The binder covers a patch of the DUF4390 domain-containing protein from Methylogaea oryzae where helices, loops and a short stretch of strand meet. It is a 66-residue minibinder that lays its second helix across this surface.

Target sequence: MAKGLLALALLFNTALGWAASAEFTVLDARLQLQKDGYSLSADIDYRLPPAVREALGNSVPITLVVQLKVKRERRLLWEETVLNEYVRYRLRYHALSKLYQIQQEGIGGSRNFATLDAAVQALGSIRQLSIASADRFMLGITYKAGVRAYLDFEALPLPLRSVAYLNPQWHLDSPWYRWNFAE

Starting binder: HEPTKEEYQEMIDATLREMDKIRREIEQLKREGKPGNFNLILKKILALFFYGDIVEKLEIKKAEVQ

In silico complex, binder last:
């Protein structure tokens, strides 16, 4: 009994050590009121493991998602989600130009970088990203905001998904970064 | 200086032939079923993405020729 639990705990610890290479961290995030709604600013440390870096160098497109969720408490009810936004960024290397390209889904244009590290740094520096323009948060109410970032595994091309399924280097999430805010 | 549309097409066709060869190699490795083939299959899949990006860019360049 005890020896089996110890062996299982050791195997669990090595699996957790492997999962610790899942290296996304939201360092800071804030919401600001702008003329046409709210904007998100955030600093995200995207530490890409070797398998993901190798695939990018072979022009595999990678989709990174920044999720913003805002809630308020209600009396006698569960917390109400007032905002749940997903911002999707596609990162891809183009071999003939030797440039890493970032495209935000739904936005025209792109940004190009000579190195992966420059592209990753740019992805992690979100400045005044327009979020919702329709509804304002109520004055005098404190809201709970949260941001996380993750690699969208389901957006990987099918041939790669089939061979990467059990590889933890392809299952990358950040913890939620949470704060309270009020208008 | 710049390649003609026909020269771009020759580059594209050569790259597509190489990609078809790689696809056949992947299928053969899958049929063999050896555990050591997993890493070889992965590397060949990555090569297909690399060549696919090259073809995509060559098509764009071909379309831009006068």
């Amino acid at each position: 009994m005890a020896k089996g639990l110890l062996a299982l705990a050791l195997l669990f610890n090595t699996a957790l050590g492997w999962a610790a290479s899942a290296e996304f961290t939201v360092l800071d995030a804030r919401l600001q009121l702008q003329k046409d709604g709210y904007s998100l600013s955030a600093d995200i440390d995207y530490r890409l493991p070797p398998a993901v870096r190798e695939a990018l160098g072979n022009s595999v497109p990678i989709t990174l998602v920044v999720q913003l969720k805002v809630k308020r408490e209600r009396r006698l009810l569960w917390e109400e989600t007032v905002l749940n936004e997903y911002v999707r960024y596609r990162l891809r290397y183009h071999a003939l130009s030797k440039l890493y390209q970032i495209q935000q889904e739904g936005i025209g244009g792109s940004r190009n970088f000579a190195t992966l590290d420059a592209a990753v740094q740019a992805l992690g520096s979100i400045r005044q990203l327009s979020i919702a323009s329709a509804d304002r948060f109520m004055l005098g109410i404190t809201y709970k905001a949260g941001v996380r970032a993750y690699l969208d595994f389901e957006a990987l091309p099918l041939p790669l998904r089939s061979v990467a399924y059990l590889n933890p280097q392809w299952h990358l999430d950040s913890p939620w970064y949470r704060w309270n805010f009020a208008e | 200086h710049e390649p003609t549309k026909e020269e771009y097409q020759e580059m594209i066709d050569a790259t597509l032939r190489e990609m078809d060869k790689i696809r056949r190699e992947i299928e053969q490795l899958k049929r063999e079923g050896k555990p050591g083939n997993f890493n070889l299959i992965l590397k060949k899949i990555l090569a297909l993405f690399f060549y696919g990006d090259i073809v995509e860019k060559l098509e764009i360049k071909k379309a831009e020729v006068q």

All structures and outcomes here are computed predictions, with no affinity measurements behind them. Each step mutates the working design, meaning the best binder so far, and is compared with it. Mutations are always in the binder.

## Step 1

Q: If you try Phe38 to Leu, Lys43 to Arg and Asp53 to Val, what outcome would you anticipate?

A: A decline in predicted binding. Originally, Phe38 rests on target Val163 and Lys43 forms a salt bridge with target Glu54. Asp53 pairs with the target's Arg92 and hydrogen-bonds to its His94 and Ala95 backbone. Valine's side chain can make none of those polar links, a plausible cost, but the variant has no reliable placement and no single mutation can be blamed.

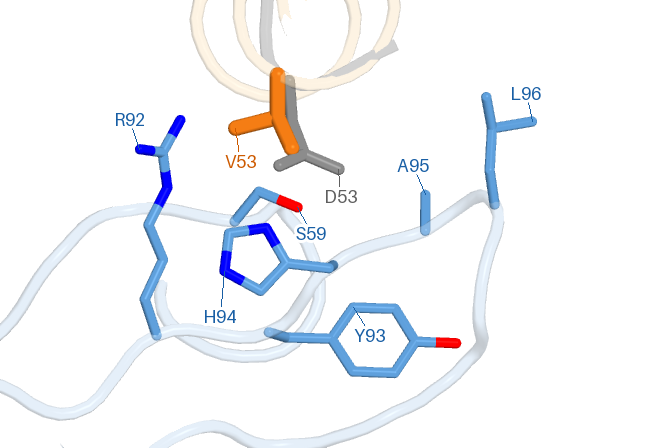
Asp53 to Val, overlaid on the earlier pose near target Arg92, His94 and Ala95, with the old side chain gray, the new orange and target residues blue. In every panel, a dashed line is a polar contact in that particular model; the text counts only contacts that most of the models share.

## Step 2

Q: Does Lys57 to Glu sacrifice binding strength?

A: No, predicted strength improves greatly, and this becomes the working design. Lysine lies against target His94 and Leu96. Glutamate keeps that packing and adds hydrogen bonds to the backbone of target Ala95, Leu96 and Ser97, and to the serine's side chain. The loop probably offers backbone NH groups, which suit a carboxylate but not lysine's amine. Binder Lys61 also gains contact with target Leu96.

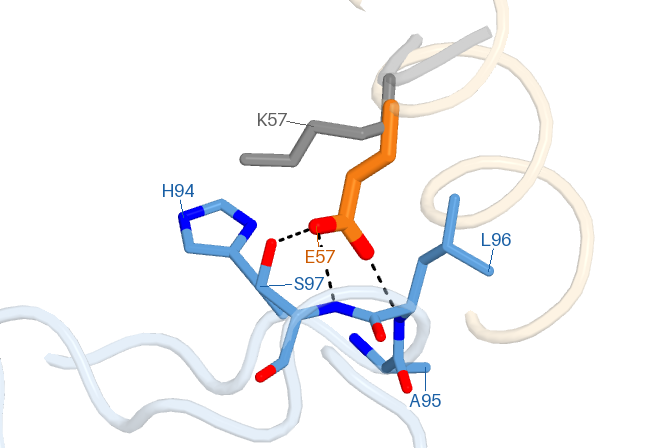
Lys57 to Glu beside target His94, Ala95, Leu96 and Ser97.

## Step 3

Q: Do Phe38 to Leu, Leu46 to Gln and Phe49 to Ile impair binding?

A: Yes, predicted binding is severely impaired. In the working design, Leu46 sits against target Glu54, Ala55 and Asn58, Phe49 covers target Val60 and Pro157, and Phe38 meets target Val163. Shrinking both aromatic residues while making position 46 polar probably erodes this nonpolar face, though the variant's position is too uncertain to confirm it.

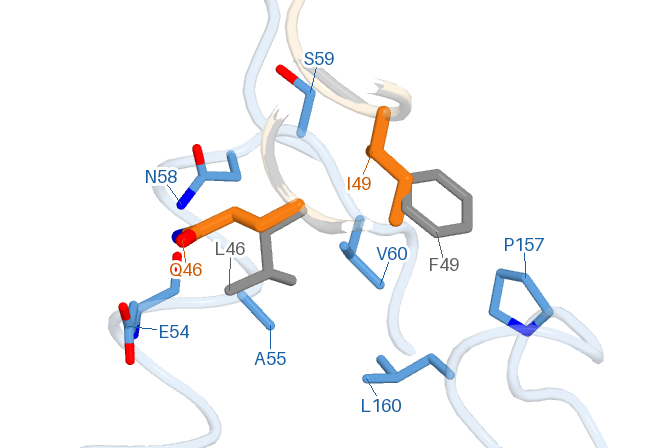
Leu46 to Gln and Phe49 to Ile, overlaid on the earlier pose near target Ala55, Asn58, Val60 and Pro157.

## Step 4

Q: What would you expect from Leu40 to Lys, Phe50 to Tyr and Asp53 to Ser?

A: Expect roughly unchanged binding, so the working design stays. Tyrosine, like phenylalanine, packs against target Asn58 and Ala95 and keeps a backbone-to-backbone hydrogen bond with Asn58. Ser53 gives up the links to target Arg92 and His94, but retains the Ala95 backbone bond and gains one to target Ser59. Position 40 has no steady partner on the target.

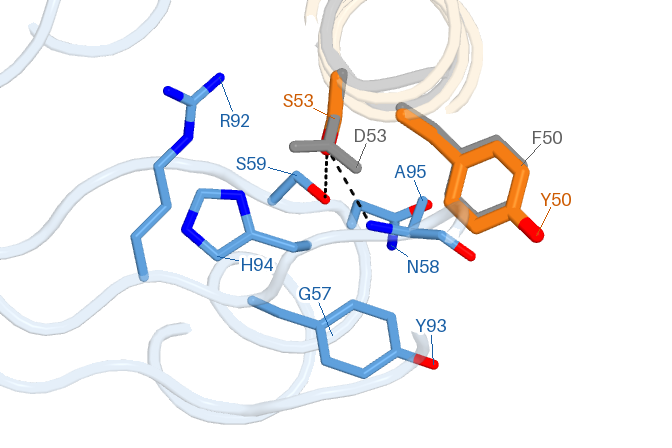
Asp53 to Ser and Phe50 to Tyr near target Asn58, Ser59, Arg92 and Ala95.

## Step 5

Q: With Phe38 to Gln, Phe49 to Ser and Lys61 to Thr, does the binder hold more tightly or more loosely?

A: Much more loosely, by prediction. The old side chains touch target Val163, Val60 with Pro157, and Leu96, respectively. No dependable complex emerges for the variant, but replacing aromatic rings with polar groups would plausibly leave hydrophobic target surface uncovered.

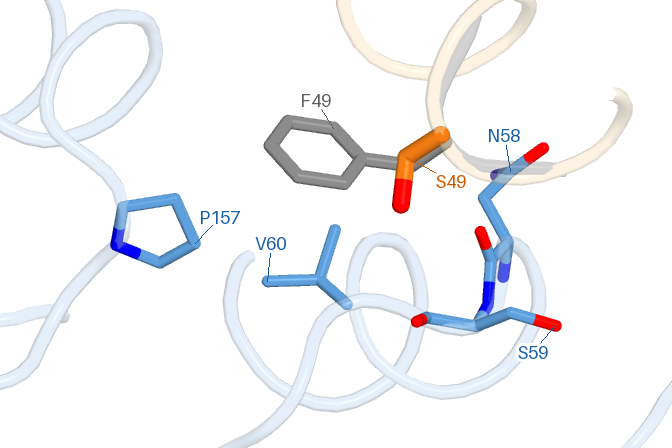
Phe49 to Ser, overlaid on the earlier pose near target Val60 and Pro157.

## Step 6

Q: Characterise the outcome of Glu10 to Gln, Leu40 to Lys and Asp53 to Ser.

A: Improved predicted binding, and all three mutations carry forward. Only position 53 touches the target consistently, again trading Arg92 and His94 for Ser59 while holding the Ala95 backbone. A small hydroxyl may fit here more easily than a carboxylate. Yet step 4 shares two of these mutations without a gain, and the contacts do not explain the difference.

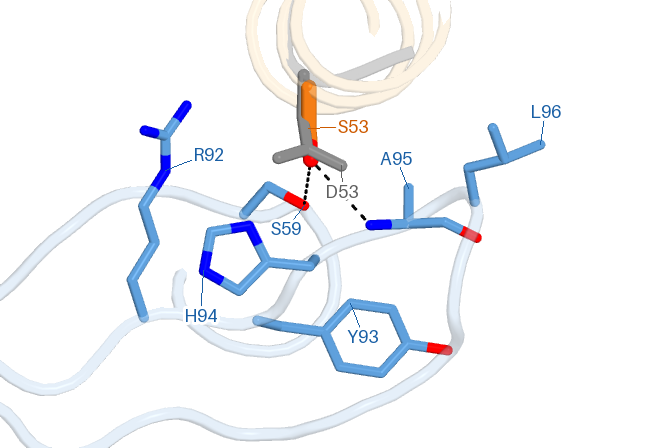
Asp53 to Ser among target Ser59, Arg92, His94 and Ala95.

## Step 7

Q: What outcome would you anticipate from Ala14 to Ser, Gln28 to Glu and Phe50 to Tyr?

A: Essentially no predicted change, and nothing is kept. Positions 14 and 28, in the first helix, make no lasting target contact. Tyr50 reproduces phenylalanine's contacts with target Asn58 and Ala95, so its extra hydroxyl appears to add little.

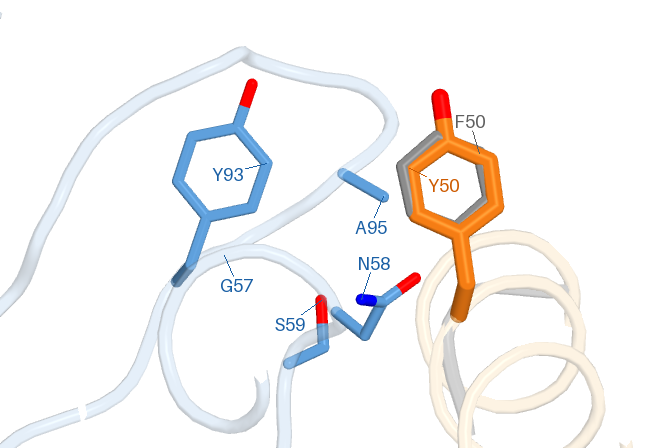
Phe50 to Tyr near target Asn58 and Ala95.

## Step 8

Q: Does Ala14 to Ser alone sacrifice binding strength?

A: No, predicted strength is preserved, and the working design stands. Neither small side chain engages the target, which fits a neutral result.

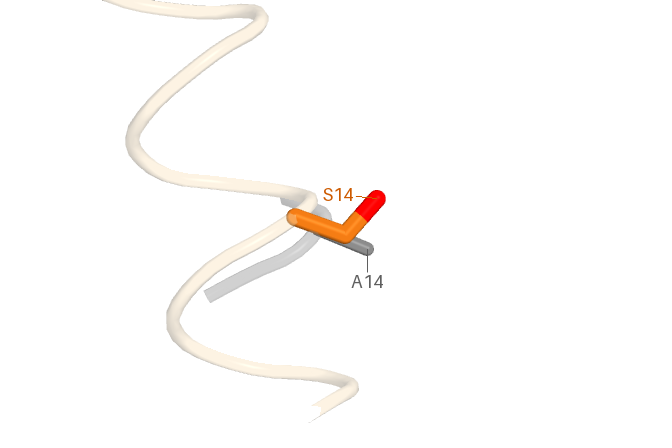
Ala14 to Ser, with no target residue near enough to draw.

## Step 9

Q: Do Lys21 to Arg, Glu57 to Gln and Lys61 to Leu impair binding?

A: Yes, predicted binding falls sharply. Gln57 still bonds to the target's Leu96 backbone and to Ser97, but loses the Ala95 backbone bond and the packing against Ser97. Leu61 only grazes target Leu96, and position 21 stays out of the interface. The likeliest cause is that a neutral amide grips the loop less well than a carboxylate, although that mutation is not isolated.

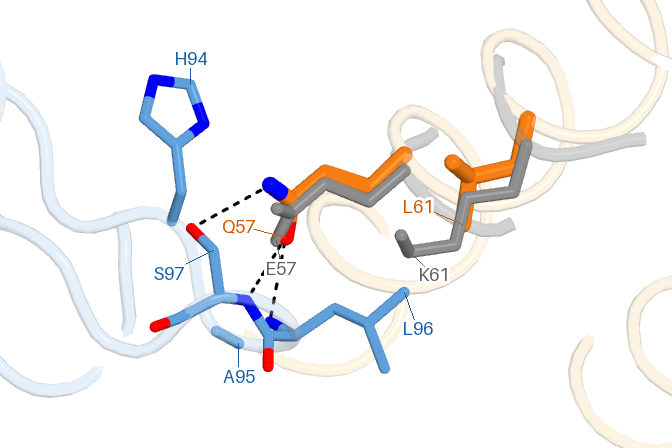
Glu57 to Gln and Lys61 to Leu beside target His94 through Ser97.

## Step 10

Q: What would you expect from Glu59 to Arg?

A: Expect about the same binding, leaving the working design as it is. Although position 59 lies on the binding helix, neither side chain settles against the target, which probably explains why the charge reversal is tolerated.

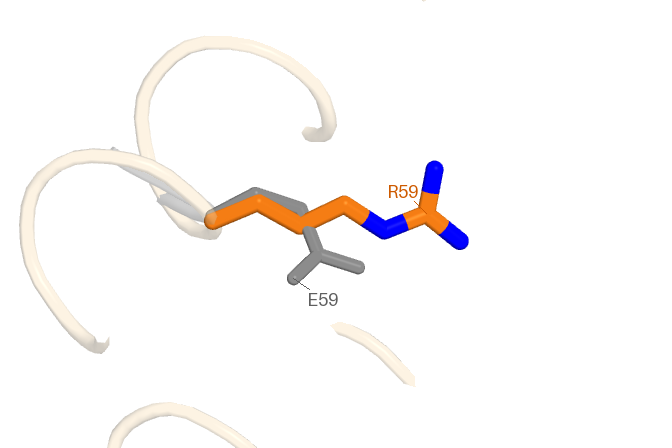
Glu59 to Arg, with the old binder overlaid on the new pose and no target residue near enough to draw.

## Step 11

Q: Does the Phe49 to Leu variant bind more tightly or more loosely?

A: Far more loosely, in the prediction. Leucine still touches target Val60 and Pro157, but other contacts shift. Binder Ser53 loses its bond to the target's Ala95 backbone, and Glu57 its bond to the Ser97 backbone. Binder Ile54 moves from target Ala95 to Leu96, while Ile45 gains target Val163. The broad aromatic ring seems to seat the helix so that the polar groups farther along line up.

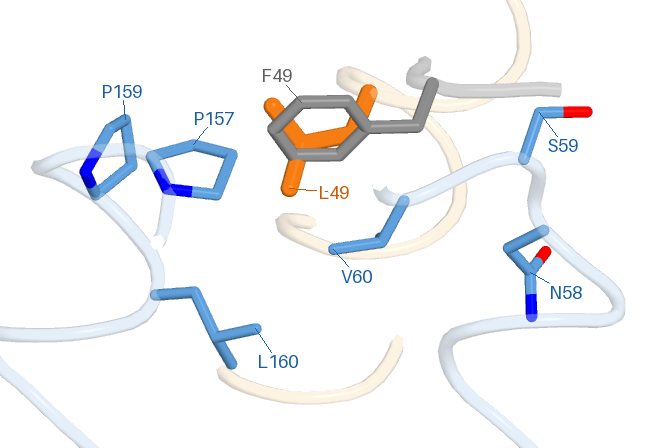
Phe49 to Leu near target Val60, Pro157 and Leu160.

## Step 12

Q: Characterise the outcome of Pro3 to Leu, Leu46 to Phe and Phe50 to Arg.

A: Predicted binding is about unchanged, so none is adopted. Phe46 keeps leucine's partners and also reaches target Val60 and Leu160. Arg50 retains the backbone bond to target Asn58 and adds a hydrogen bond there, but forfeits the packing on Asn58 and Ala95. Binder Ser53 loses target Ser59, and position 3 has no regular contact. Gains and losses may cancel.

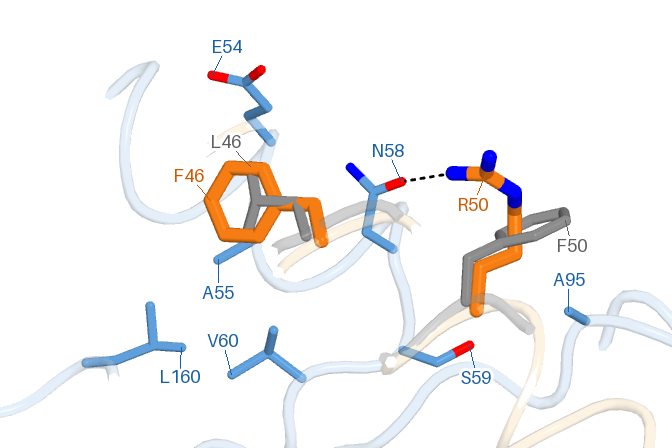
Leu46 to Phe and Phe50 to Arg near target Asn58, Val60, Ala95 and Leu160.

## Step 13

Q: If you try Lys43 to Tyr, Ile54 to Pro and Leu58 to Trp, what would you anticipate?

A: A steep predicted decline. Tyrosine cannot replace Lys43's salt bridge to target Glu54. Proline tends to break helices, and here replaces a residue resting on target Ala95. Tryptophan may be too bulky where Leu58 meets target Leu96. With no trustworthy model of the complex, each remains a suspect.

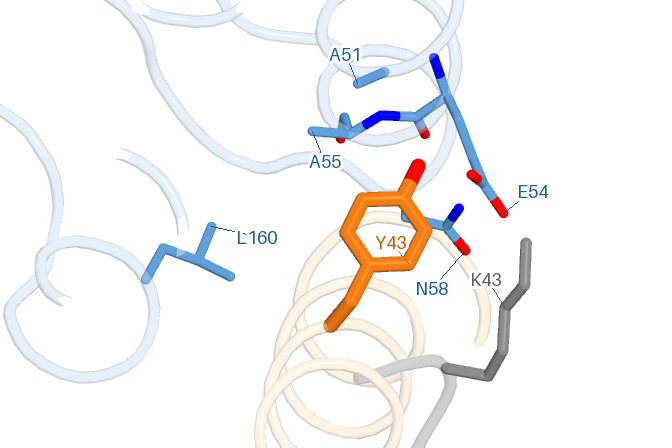
Lys43 to Tyr, overlaid on the earlier pose near target Glu54.

## Step 14

Q: Do Leu46 to Phe, Phe50 to Tyr and Ser53 to Asp sacrifice binding strength?

A: Yes, predicted strength drops. Phe46 adds target Val60, binder Phe49 gains target Pro61, and Tyr50 keeps the existing contacts. Asp53 recovers target Arg92 and His94 but loses the hydrogen bond to Ser59. Since the other two mutations appear in neutral variants, suspicion falls on aspartate, whose salt bridge may not repay the cost of stripping water from its charge.

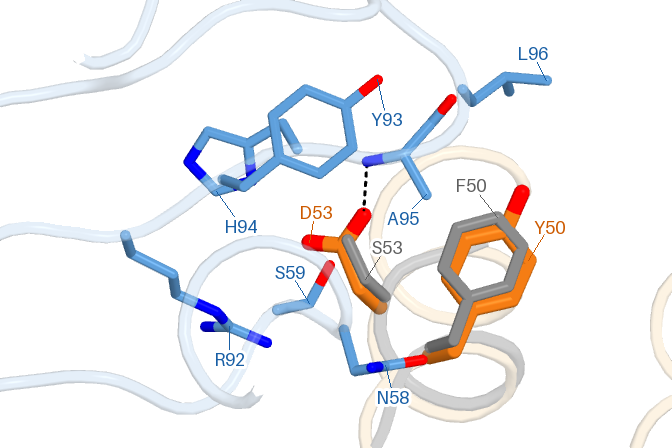
Ser53 to Asp and Phe50 to Tyr near target Asn58, Ser59, Arg92 and His94.

## Step 15

Q: Do Ala14 to Ser, Phe50 to Tyr and Lys61 to Leu impair binding?

A: No, they improve predicted binding, and all three join the working design. Ser14 remains off the interface, Tyr50 preserves the contacts with target Asn58 and Ala95, and Leu61 only brushes target Leu96, where lysine packed. Steps 7 and 8 hint that Leu61 matters, but it is never tried alone and the contacts do not explain the gain. Its presence here strengthens the case against Gln57 in step 9.

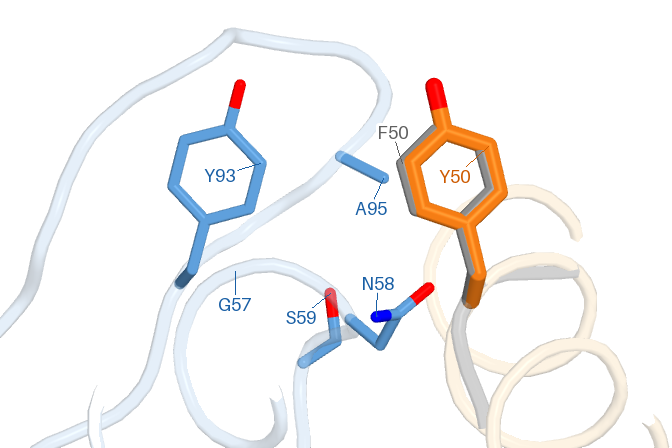
Phe50 to Tyr beside target Asn58 and Ala95.

## Step 16

Q: What would you expect from Ser53 to Lys, Glu56 to Asp and Leu58 to Phe?

A: Expect much weaker binding. Lysine replaces serine's compact links to target Ser59 and Ala95 with a long, positive side chain near target Arg92. Aspartate may be too short to keep Glu56's salt bridge to that arginine, and phenylalanine may crowd target Leu96. These are inferences, since the variant finds no convincing placement.

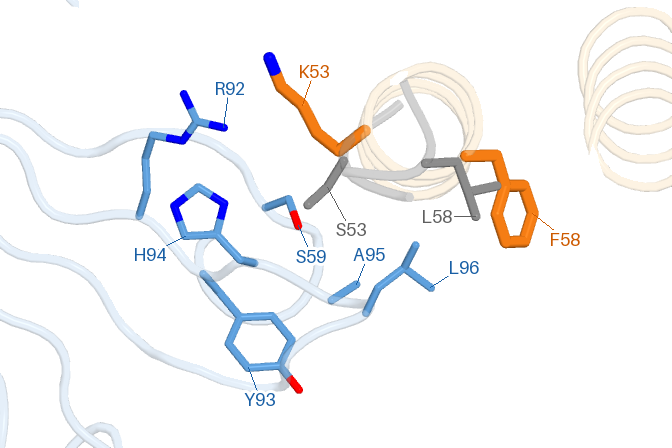
Ser53 to Lys and Leu58 to Phe, overlaid on the earlier pose near target Ser59, Arg92 and Leu96.

## What the target wants

The best design comes from step 15 and is predicted to bind far better than the start. It carries Glu10 to Gln, Ala14 to Ser, Leu40 to Lys, Phe50 to Tyr, Asp53 to Ser, Lys57 to Glu and Lys61 to Leu.

Final binder: HEPTKEEYQQMIDSTLREMDKIRREIEQLKREGKPGNFNKILKKILALFYYGSIVEELEILKAEVQ

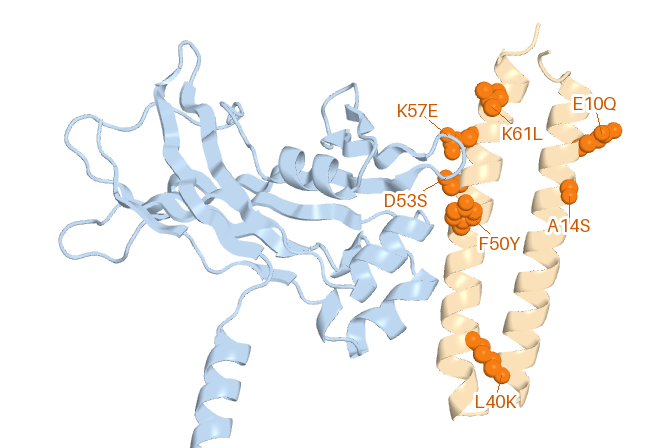
The whole final complex, with the target pale blue, the binder pale orange and side chains that differ from the start as orange spheres.

The predictions most clearly favor two binder features: a carboxylate at 57 to grip the target's loop from Ala95 to Ser97, and phenylalanine at 49 over target Val60, Pro157 and Leu160. Less firmly, they favor a small hydroxyl at 53. Position 50 accepts either phenylalanine or tyrosine, and 46 appears to accept leucine or phenylalanine.

Supporting binder contacts, never mutated singly, come from nonpolar Phe38, Leu42, Ile45, Ile54 and Leu58, and from salt bridges joining Lys43 to target Glu54 and Glu56 to target Arg92. The predictions argue against shrinking position 49 and, more tentatively, against neutralising 57, placing charge at 53, making the hydrophobic face polar or putting proline in the binding helix.